# Side-chain chemistry at the interface of a minibinder and a Streptomyces DUF6292 protein

An exposed β-strand offers a partner backbone hydrogen bonds, but forming them means displacing water, and the cost is greater still where carboxylates lie nearby. The site studied here, on a DUF6292 family protein from Streptomyces, posed this problem: a strand edge lay beside a surface mixing acidic and nonpolar side chains. A 71-residue minibinder was varied against it. All structures and effects on binding came from computational prediction, and none was measured.

Target sequence: MHNAPAPLPHDPYANAVMAALAAEGLLDPDESWTEYASDNGVVMLMEATISLDTDRARNAGWTHGATLLWTQIDGWSWGPDTATAGRLQYTEPLITGTVVPAPENVVRAAAILLDGQAGASRLPVSGTARPAASTVPPAIQAALDEDAEAIDTDDYAPTSETLRQLAAYVAE

Starting binder: RRINIDLVSARPVGPGDDDDEIVEMEFEVREADDPEPIAVLRQEVLAAGPLTRAELIYRTLRLLRPEIRGL

Structure prediction before any mutation:
């Protein structure tokens, strides 16, 4: 019996990225999560946090692991973990070119990062989005759009293009 | 695994130095389908003049990430 809440607007995309990472053995499935934050019902932040495989990260020199972060504004970034959960030593861009790169771009960037500091010095890499959906599913539209018009383009609101790119990952 | 964070209060609590304002932001943190928050978090932030409300919220949540992840 499925009692899960309605998916967050970026859940299908984050799940596709995590599945692609898992297929290559790069994902720590127990330490990944999505969230969103709202201001009185207006969505302000969509985020995904993905922990890379602990053993591979340690072998690459990331002593406490390495984390990938996604937001609707910054796209993908990364940072080495500290001993404190959720606290990164620093963050750097992972992928440029689009906020919603195809999952295979994220796999490539993660593999580069897991070559250690030498790999990290070659980041960020360019990414490209898959073709956007022609429409945004009503559930995604309703979750974001009612008060998104009160947020101008400089206020961290997701764009219509970003929402359509995220919607391309929604299963029928 | 799925966290909803709702800003429920952002109130001035005093002046900062040099005309900036200190704002206390209060967030209710929920697992996605739970009507009861699992935590209420408060963070004072400096509302420097050029920052928008959205930027303040974004930066404040970055500061709170370790605490949220510890829940």
């Amino acid at each position: 019996m499925h009692n899960a809440p309605a998916p967050l607007p970026h859940d299908p995309y984050a799940n596709a990225v995590m599945a692609a990472l898992a297929a290559e053995g790069l994902l720590d499935p127990d330490e990944s999560w999505t969230e969103y934050a709202s201001d009185n019902g207006v969505v302000m932040l969509m985020e995904a946090t993905i922990s890379l495989d602990t053993d591979r990260a340690r072998n690459a020199g990331w002593t406490h692991g390495a984390t990938l972060l996604w937001t609707q504004i910054d796209g993908w970034s990364w940072g080495p973990d500290t001993a404190t959960a959720g606290r990164l030593q620093y963050t750097e861009p992972l992928i440029t070119g689009t906020v919603v790169p195809a999952p295979e771009n994220v796999v490539r960037a993660a593999a580069i990062l897991l070559d250690g500091q030498a790999g990290a010095s070659r980041l960020p890499v360019s990414g490209t989005a898959r073709p956007a959906a022609s429409t945004v599913p009503p559930a995604i539209q309703a979750a974001l759009d009612e008060d998104a018009e009160a947020i101008d383009t400089d206020d961290y609101a997701p764009t219509s293009e970003t929402l359509r790119q995220l919607a391309a990952y929604v299963a029928e | 695994r799925r966290i909803n964070i709702d800003l429920v209060s952002a109130r001035p609590v005093g002046p900062g130095d040099d005309d900036d304002e200190i704002v206390e932001m209060e967030f209710e943190v929920r697992e996605a389908d739970d009507p009861e928050p699992i935590a209420v978090l408060r963070q004072e932030v400096l509302a420097a003049g050029p920052l928008t409300r959205a930027e303040l919220i974004y930066r404040t949540l970055r500061l709170l990430r370790p605490e949220i992840r510890g829940l």

In the starting model, the binder's first strand paired with target T34, Y36 and S38, while its helix lay across target M44, L45, L69 and Y156. Each candidate was made from, and compared with, the best design so far, called the parent.

## The paired strand and the start of the helix

The first candidate carried I3S. Binder I3 had rested against target W33 and made backbone hydrogen bonds with T34 and Y36. The change was predicted to be harmful, and no reliable binding arrangement emerged. Serine retains the backbone groups but offers little nonpolar surface and favors strands less, so both the tryptophan contact and the pairing probably suffered.

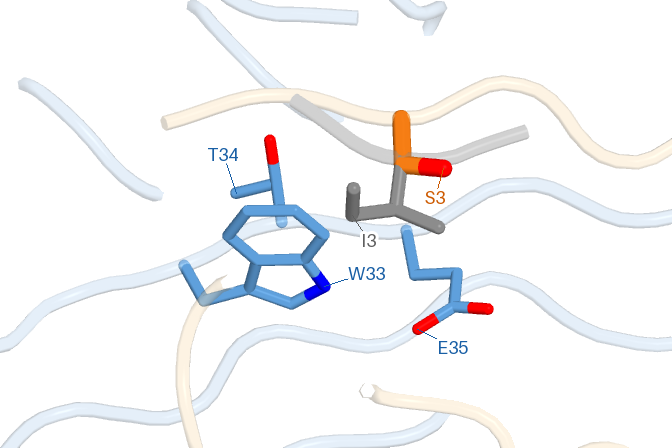
Binder I3S beside target W33, T34 and E35, with the old side chain gray, the new one orange and target residues blue. Throughout, dashed lines are the polar contacts of just the one model drawn; the text follows the consensus of the predictions, so the two can differ.

R2Y/P35L/A54R altered three regions. Binder R2 had touched target L8 and formed a salt bridge with D11, binder P35 had no consistent partner, and binder A54 lay against target Y156. Together the changes were predicted to be helpful, and this candidate became the parent. Y2 met target T34, while L35 remained without a steady contact. R54 formed salt bridges with target D147 and D154, hydrogen-bonded to the M44 backbone and lay along M44, L45, Y156 and A157. Elsewhere, binder R65 lost its salt bridge with target E47. A long cationic side chain plausibly suited the acidic, partly nonpolar patch, although its contribution was not isolated.

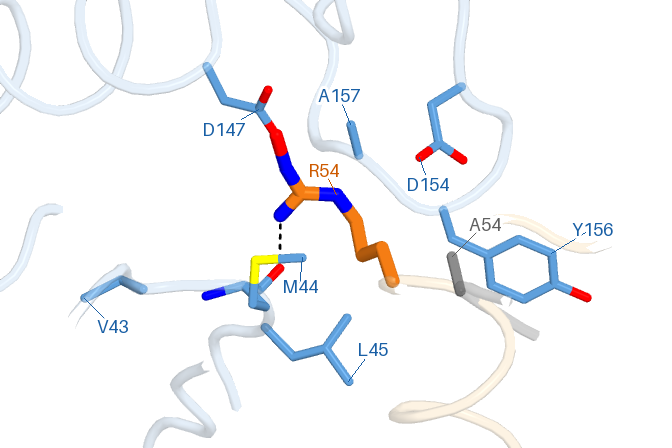
Binder A54R with target V43, M44, L45, D147, D154, Y156 and A157.

## The helix against target M44, L45 and Y156

Binder I57, which contacted target M44 and L45, was next replaced in I57W. The prediction was that this would be harmful. No convincing complex was obtained, perhaps because an indole could not fit where the helix approached the target so closely.

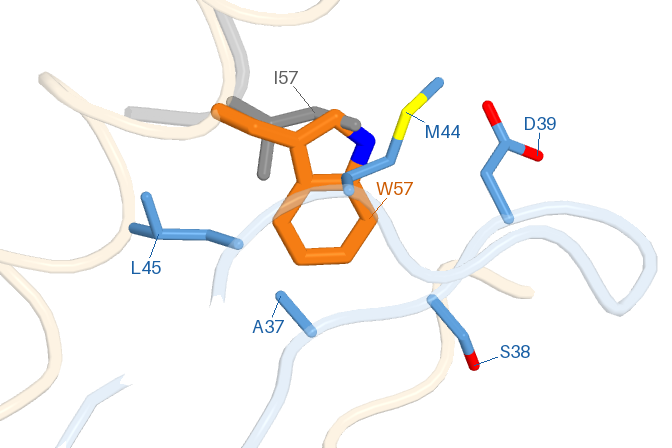
Binder I57W with target A37, S38, D39, M44 and L45.

E55W replaced a binder glutamate that both touched and hydrogen-bonded to target Y156. It was predicted to be harmful, leaving the binder's placement uncertain. Although two aromatic rings can stack, the bulky tryptophan may have crowded the tyrosine instead.

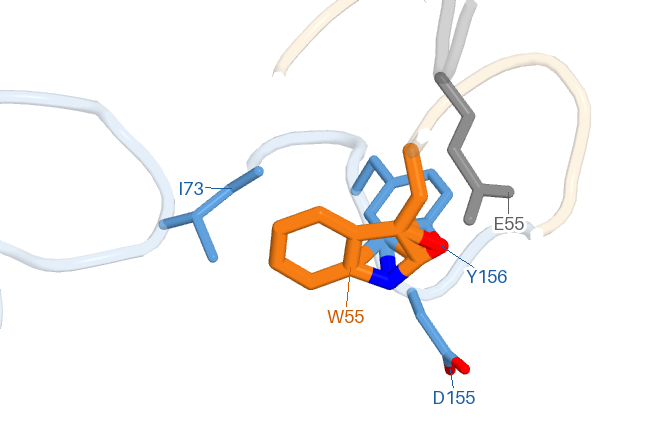
Binder E55W near target I73, D155 and Y156.

## The strand and the far end of the helix

In R1I/N4V/R69N, binder R1 had paired through its backbone with target T34, and binder N4 had hydrogen-bonded to target Y36 and S38. Binder R69 had lain against target W33 and G86, with hydrogen bonds to S51 and T67 and a salt bridge to D81. The combination was predicted to be very harmful and gave no dependable model. Asparagine lacks the reach and charge of R69, and valine cannot supply the side-chain hydrogen bonds of N4, but the loss could not be assigned to one change.

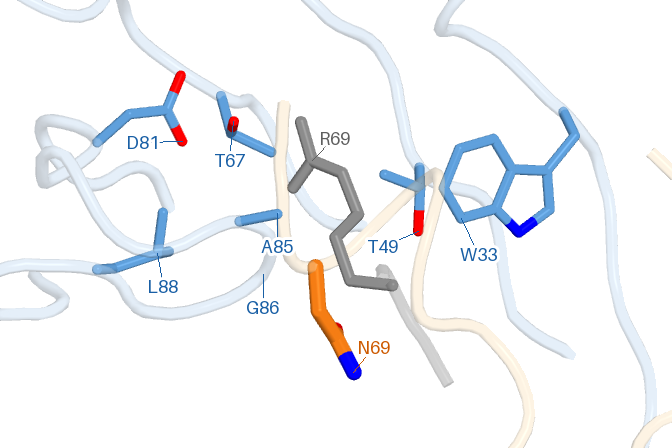
Binder R69N, overlaid on the parent's pose, with target W33, T49, T67, D81, A85, G86 and L88.

I5V/R65M/I68P followed. Binder I5 had paired with target Y36 and S38 and touched A37, binder R65 had rested on target L69, and binder I68 only grazed target E35. A strongly harmful effect was predicted, with no well-defined complex. Proline may have distorted the helix, though reduced packing at position 5 or lost charge at position 65 could also have contributed.

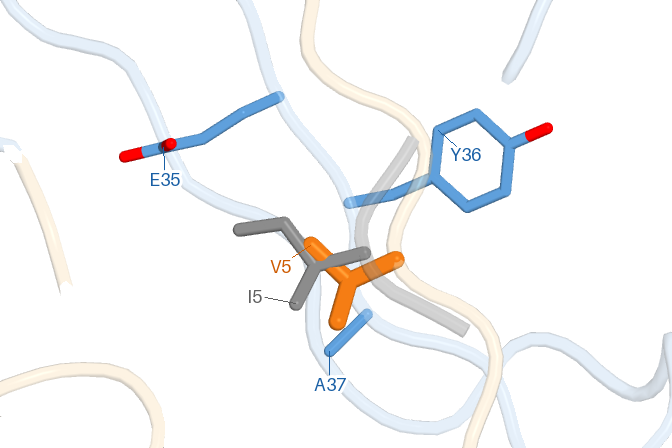
Binder I5V, overlaid on the parent's pose, with target E35, Y36 and A37.

## The helix and its preceding loop

T52H changed a binder loop residue that touched and hydrogen-bonded to target D154. It was predicted to be harmless but brought no clear gain, so the parent was kept. H52 found no lasting partner, while binder R65 regained its salt bridge with target E47. The threonine's bond was apparently dispensable, or its loss was offset.

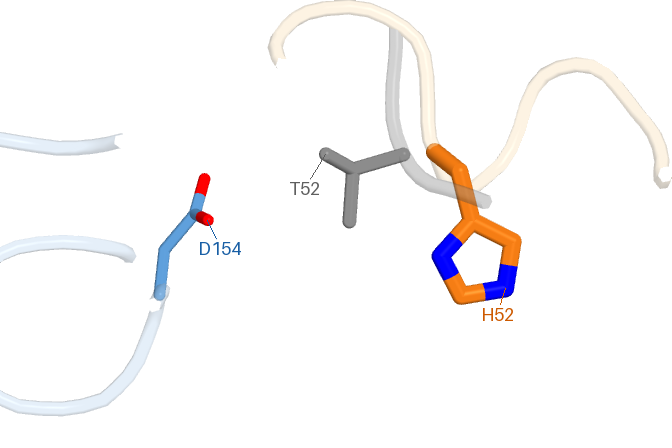
Binder T52H beside target D154.

The same threonine was changed in T52V/L61F/R62K, along with binder L61, which lightly brushed target A37 and L45, and binder R62, which formed a salt bridge with target D74. This set was predicted to be harmful and yielded no trustworthy pose. Valine removed a hydroxyl, phenylalanine added bulk and lysine shortened the reach of the charge; this candidate alone could not separate those effects.

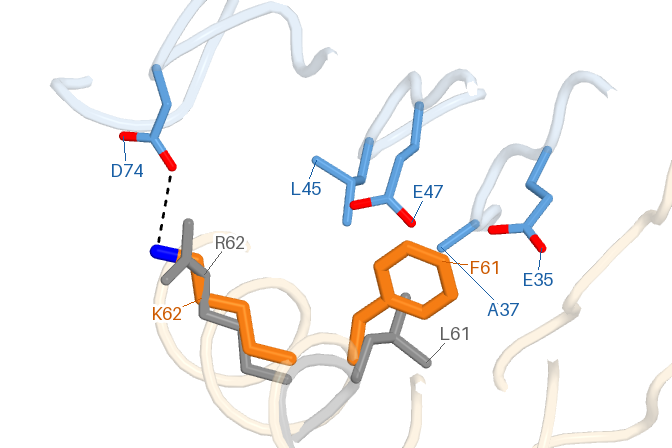
Binder L61F and R62K with target E35, A37, L45, E47 and D74.

E55P returned to the binder glutamate that hydrogen-bonded to target Y156. Proline here was predicted to be harmful, and the binder could not be placed with confidence. Its ring may have disturbed the early part of the helix, next to R54.

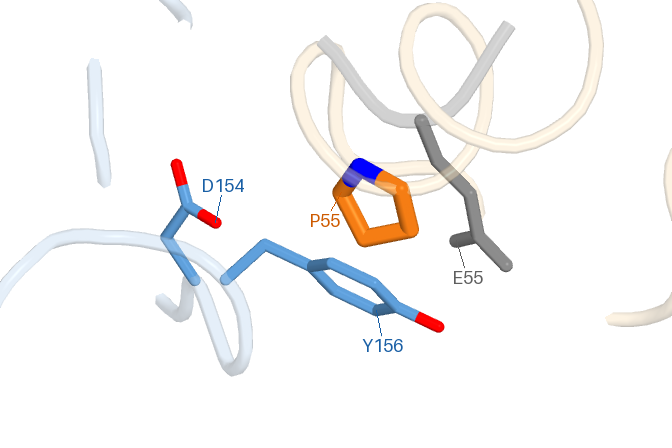
Binder E55P near target D154 and Y156.

L61F was then made alone, replacing the binder leucine at the fringe of target A37 and L45. It was predicted to be harmful, again without a reliable complex. This change could therefore have accounted for the earlier triple's result. The leucine's sparse contacts evidently did not imply room for a rigid ring.

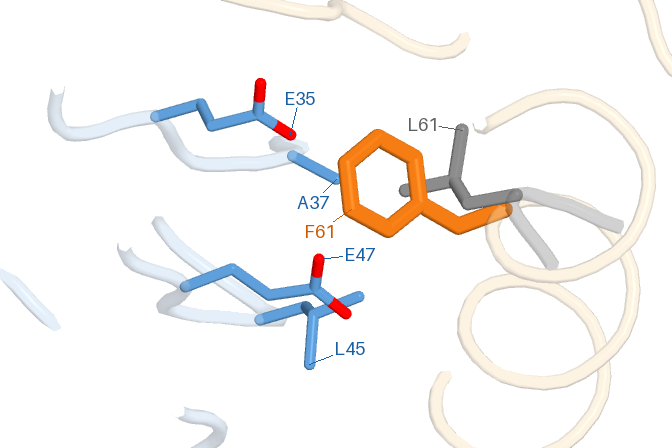
Binder L61F with target E35, A37, L45 and E47.

## Polar contacts of the strand and helix

Binder D6 had hydrogen-bonded to target S38 and to the backbone of N40 and G41 before the change D6Q. Glutamine was predicted to be helpful and was carried forward. Q6 made only a glancing contact with target S38, and binder N4 lost its bond to that serine. Binder R65 recovered the salt bridge with target E47, and binder R69 exchanged a bond to target S51 for one to the G86 backbone. The local contacts did not explain the gain, but removing a negative charge near target D39 may have eased repulsion.

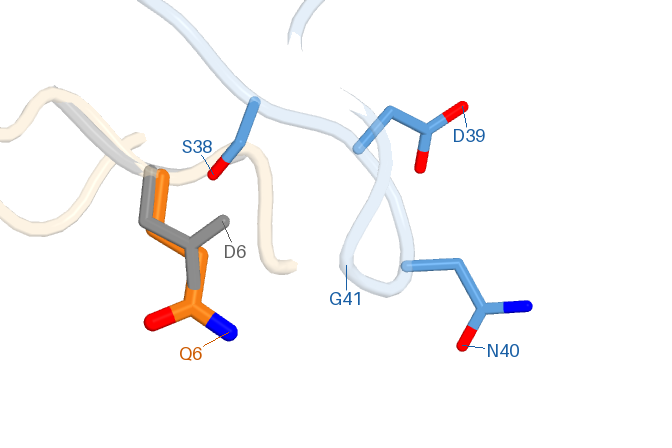
Binder D6Q with target S38, D39, N40 and G41.

In this parent, binder R65 bridged to target E47 and rested on L69. Its replacement, R65L, was predicted to be severely harmful, and no credible pose remained. Like the earlier methionine, leucine could offer nonpolar contact but no charge. Since the salt bridge had come and gone between viable designs, the need was probably for a long, polar, positive side chain rather than for that particular pairing.

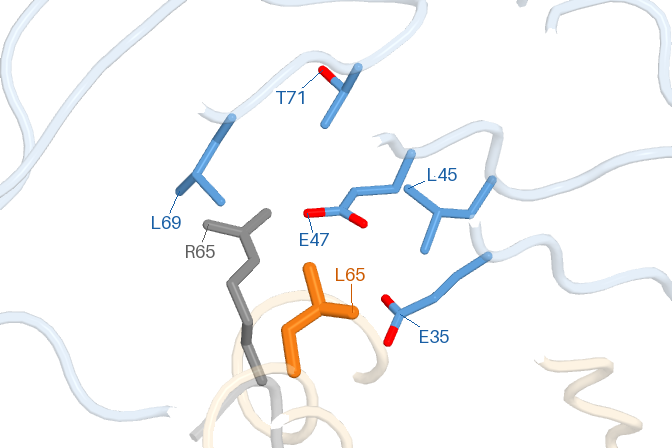
Binder R65L with target E35, L45, E47, L69 and T71.

N4H changed a binder residue that now touched and hydrogen-bonded to target Y36. The histidine was predicted to be helpful, making this the new parent. H4 lay against target Y36 and restored a hydrogen bond to S38. An imidazole likely suited the position because it combines a flat face for the tyrosine with a nitrogen for the serine.

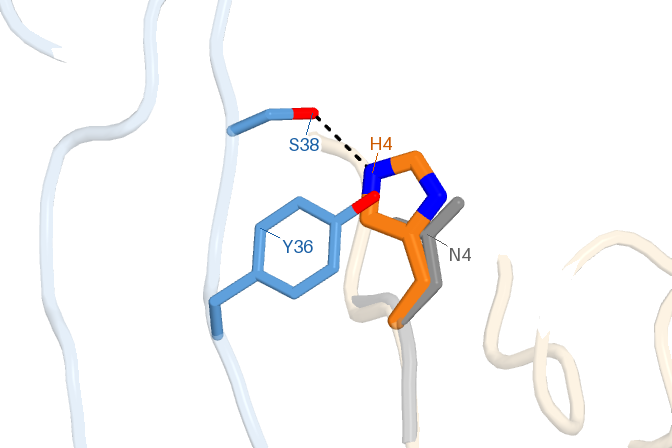
Binder N4H with target Y36 and S38.

## The strand and the target's acidic patches

H4I/L7P/R54S replaced that histidine together with binder L7, which paired with target S38 and touched D39, and binder R54, which contacted target M44, L45, Y156 and A157 and bridged to D154. The predicted effect was very harmful, with no settled binding mode. Any of the three could have been responsible: isoleucine has no polar group, proline lacks the amide hydrogen used in strand pairing, and serine could hardly span the arginine's patch.

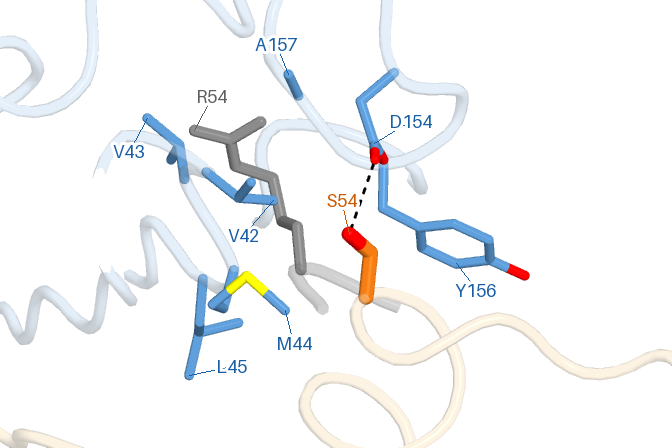
Binder R54S with target V42, V43, M44, L45, D154, Y156 and A157.

L7F/E55A/R59E involved the same leucine beside target S38 and D39, binder E55 with its bond to target Y156, and binder R59, which scarcely reached that tyrosine. The candidate was predicted to be harmful. F7 kept the leucine's contacts, A55 still touched target Y156, and E59 took over the hydrogen bond. Binder R69, however, lost its bonds to target T67 and D81. Those losses, or the charge reversal near an acidic surface, may have outweighed what was preserved.

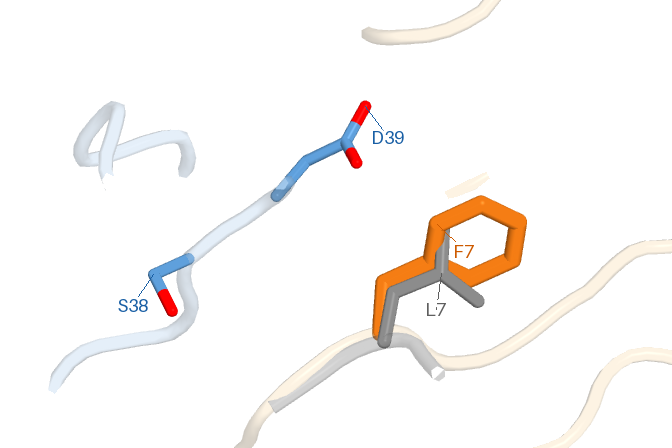
Binder L7F with target S38 and D39.

Before Y2H/Q6N/I57V, binder Y2 lay against target T34 and Y36, binder Q6 skimmed target S38, and binder I57 contacted target D39 and M44. These changes were predicted to be highly harmful. H2 shifted to hydrogen-bond with target D11, N6 bonded to S38, and V57 retained only M44, while binder H4 lost its bond to S38. The new polar contacts seemingly failed to repay the reduced packing, although no single cause was established.

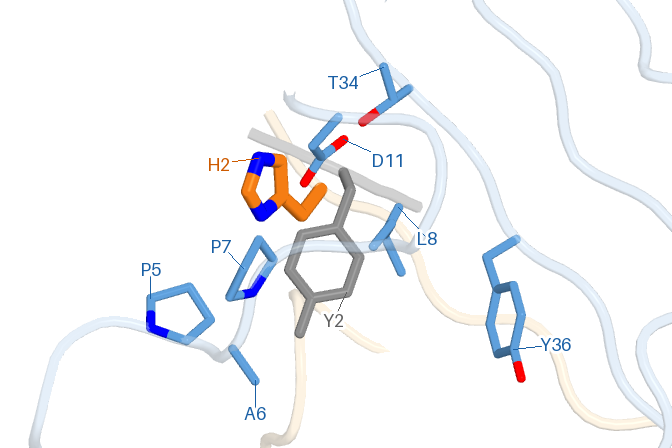
Binder Y2H with target P5, A6, P7, L8, D11, T34 and Y36.

E55N again replaced the binder glutamate that touched and hydrogen-bonded to target Y156. Asparagine was predicted to be helpful and was retained. N55 kept contact with the tyrosine without the hydrogen bond, while binder R1, H4 and I57 gained contacts with target T34, S38 and L45, respectively. Charge removal near target D154 may have helped, but tryptophan and proline had also removed it, as had alanine in combination. The position thus seemed to favor a compact, neutral, polar residue.

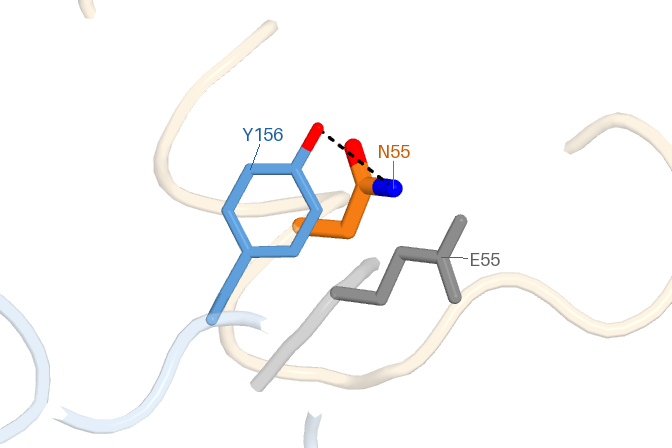
Binder E55N beside target Y156.

## The interface as a whole

The best design carried R2Y/N4H/D6Q/P35L/A54R/E55N. It had a confidently modelled interface and was predicted to bind far better than the starting design.

Final binder: RYIHIQLVSARPVGPGDDDDEIVEMEFEVREADDLEPIAVLRQEVLAAGPLTRRNLIYRTLRLLRPEIRGL

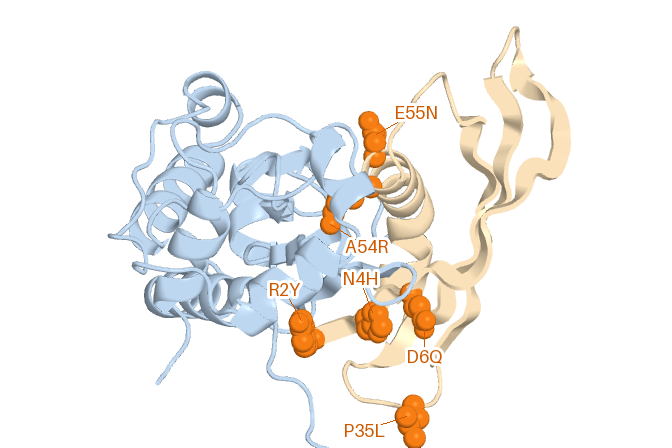
The final complex, with the target pale blue, the binder pale orange and side chains that differ from the start shown as orange spheres.

The predictions favored an intact binder strand paired with target T34, Y36 and S38. Along it, they favored isoleucine at position 3 against target W33, histidine at 4 against Y36 and S38, and neutral glutamine over aspartate at 6. Tyrosine at 2, which finally reached target P7, H10, D11, T34 and Y36, belonged to the favored designs but was never tested alone.

On the helix, the favored pattern was aliphatic residues of moderate size at binder positions 57 and 61, near target L45, and asparagine at 55 beside Y156. Binder Y58, never varied, touched target L45 and Y156 and hydrogen-bonded to D74. Arginines surrounded these residues: in the final model, binder R53, R54 and R62 bridged to target D39, D154 and E47, while binder R65 and R69 hydrogen-bonded to target T49 and S51. Only R65 was probed by a single change.

The predictions disfavored bulky aromatics at binder positions 55, 57 and 61, serine at 3 and leucine at 65. Every candidate that put proline in the pairing strand or helix also fared worse. Extra hydrogen bonds were a poor guide by themselves, since two favored changes gave up such bonds while removing negative charge near the target's carboxylates.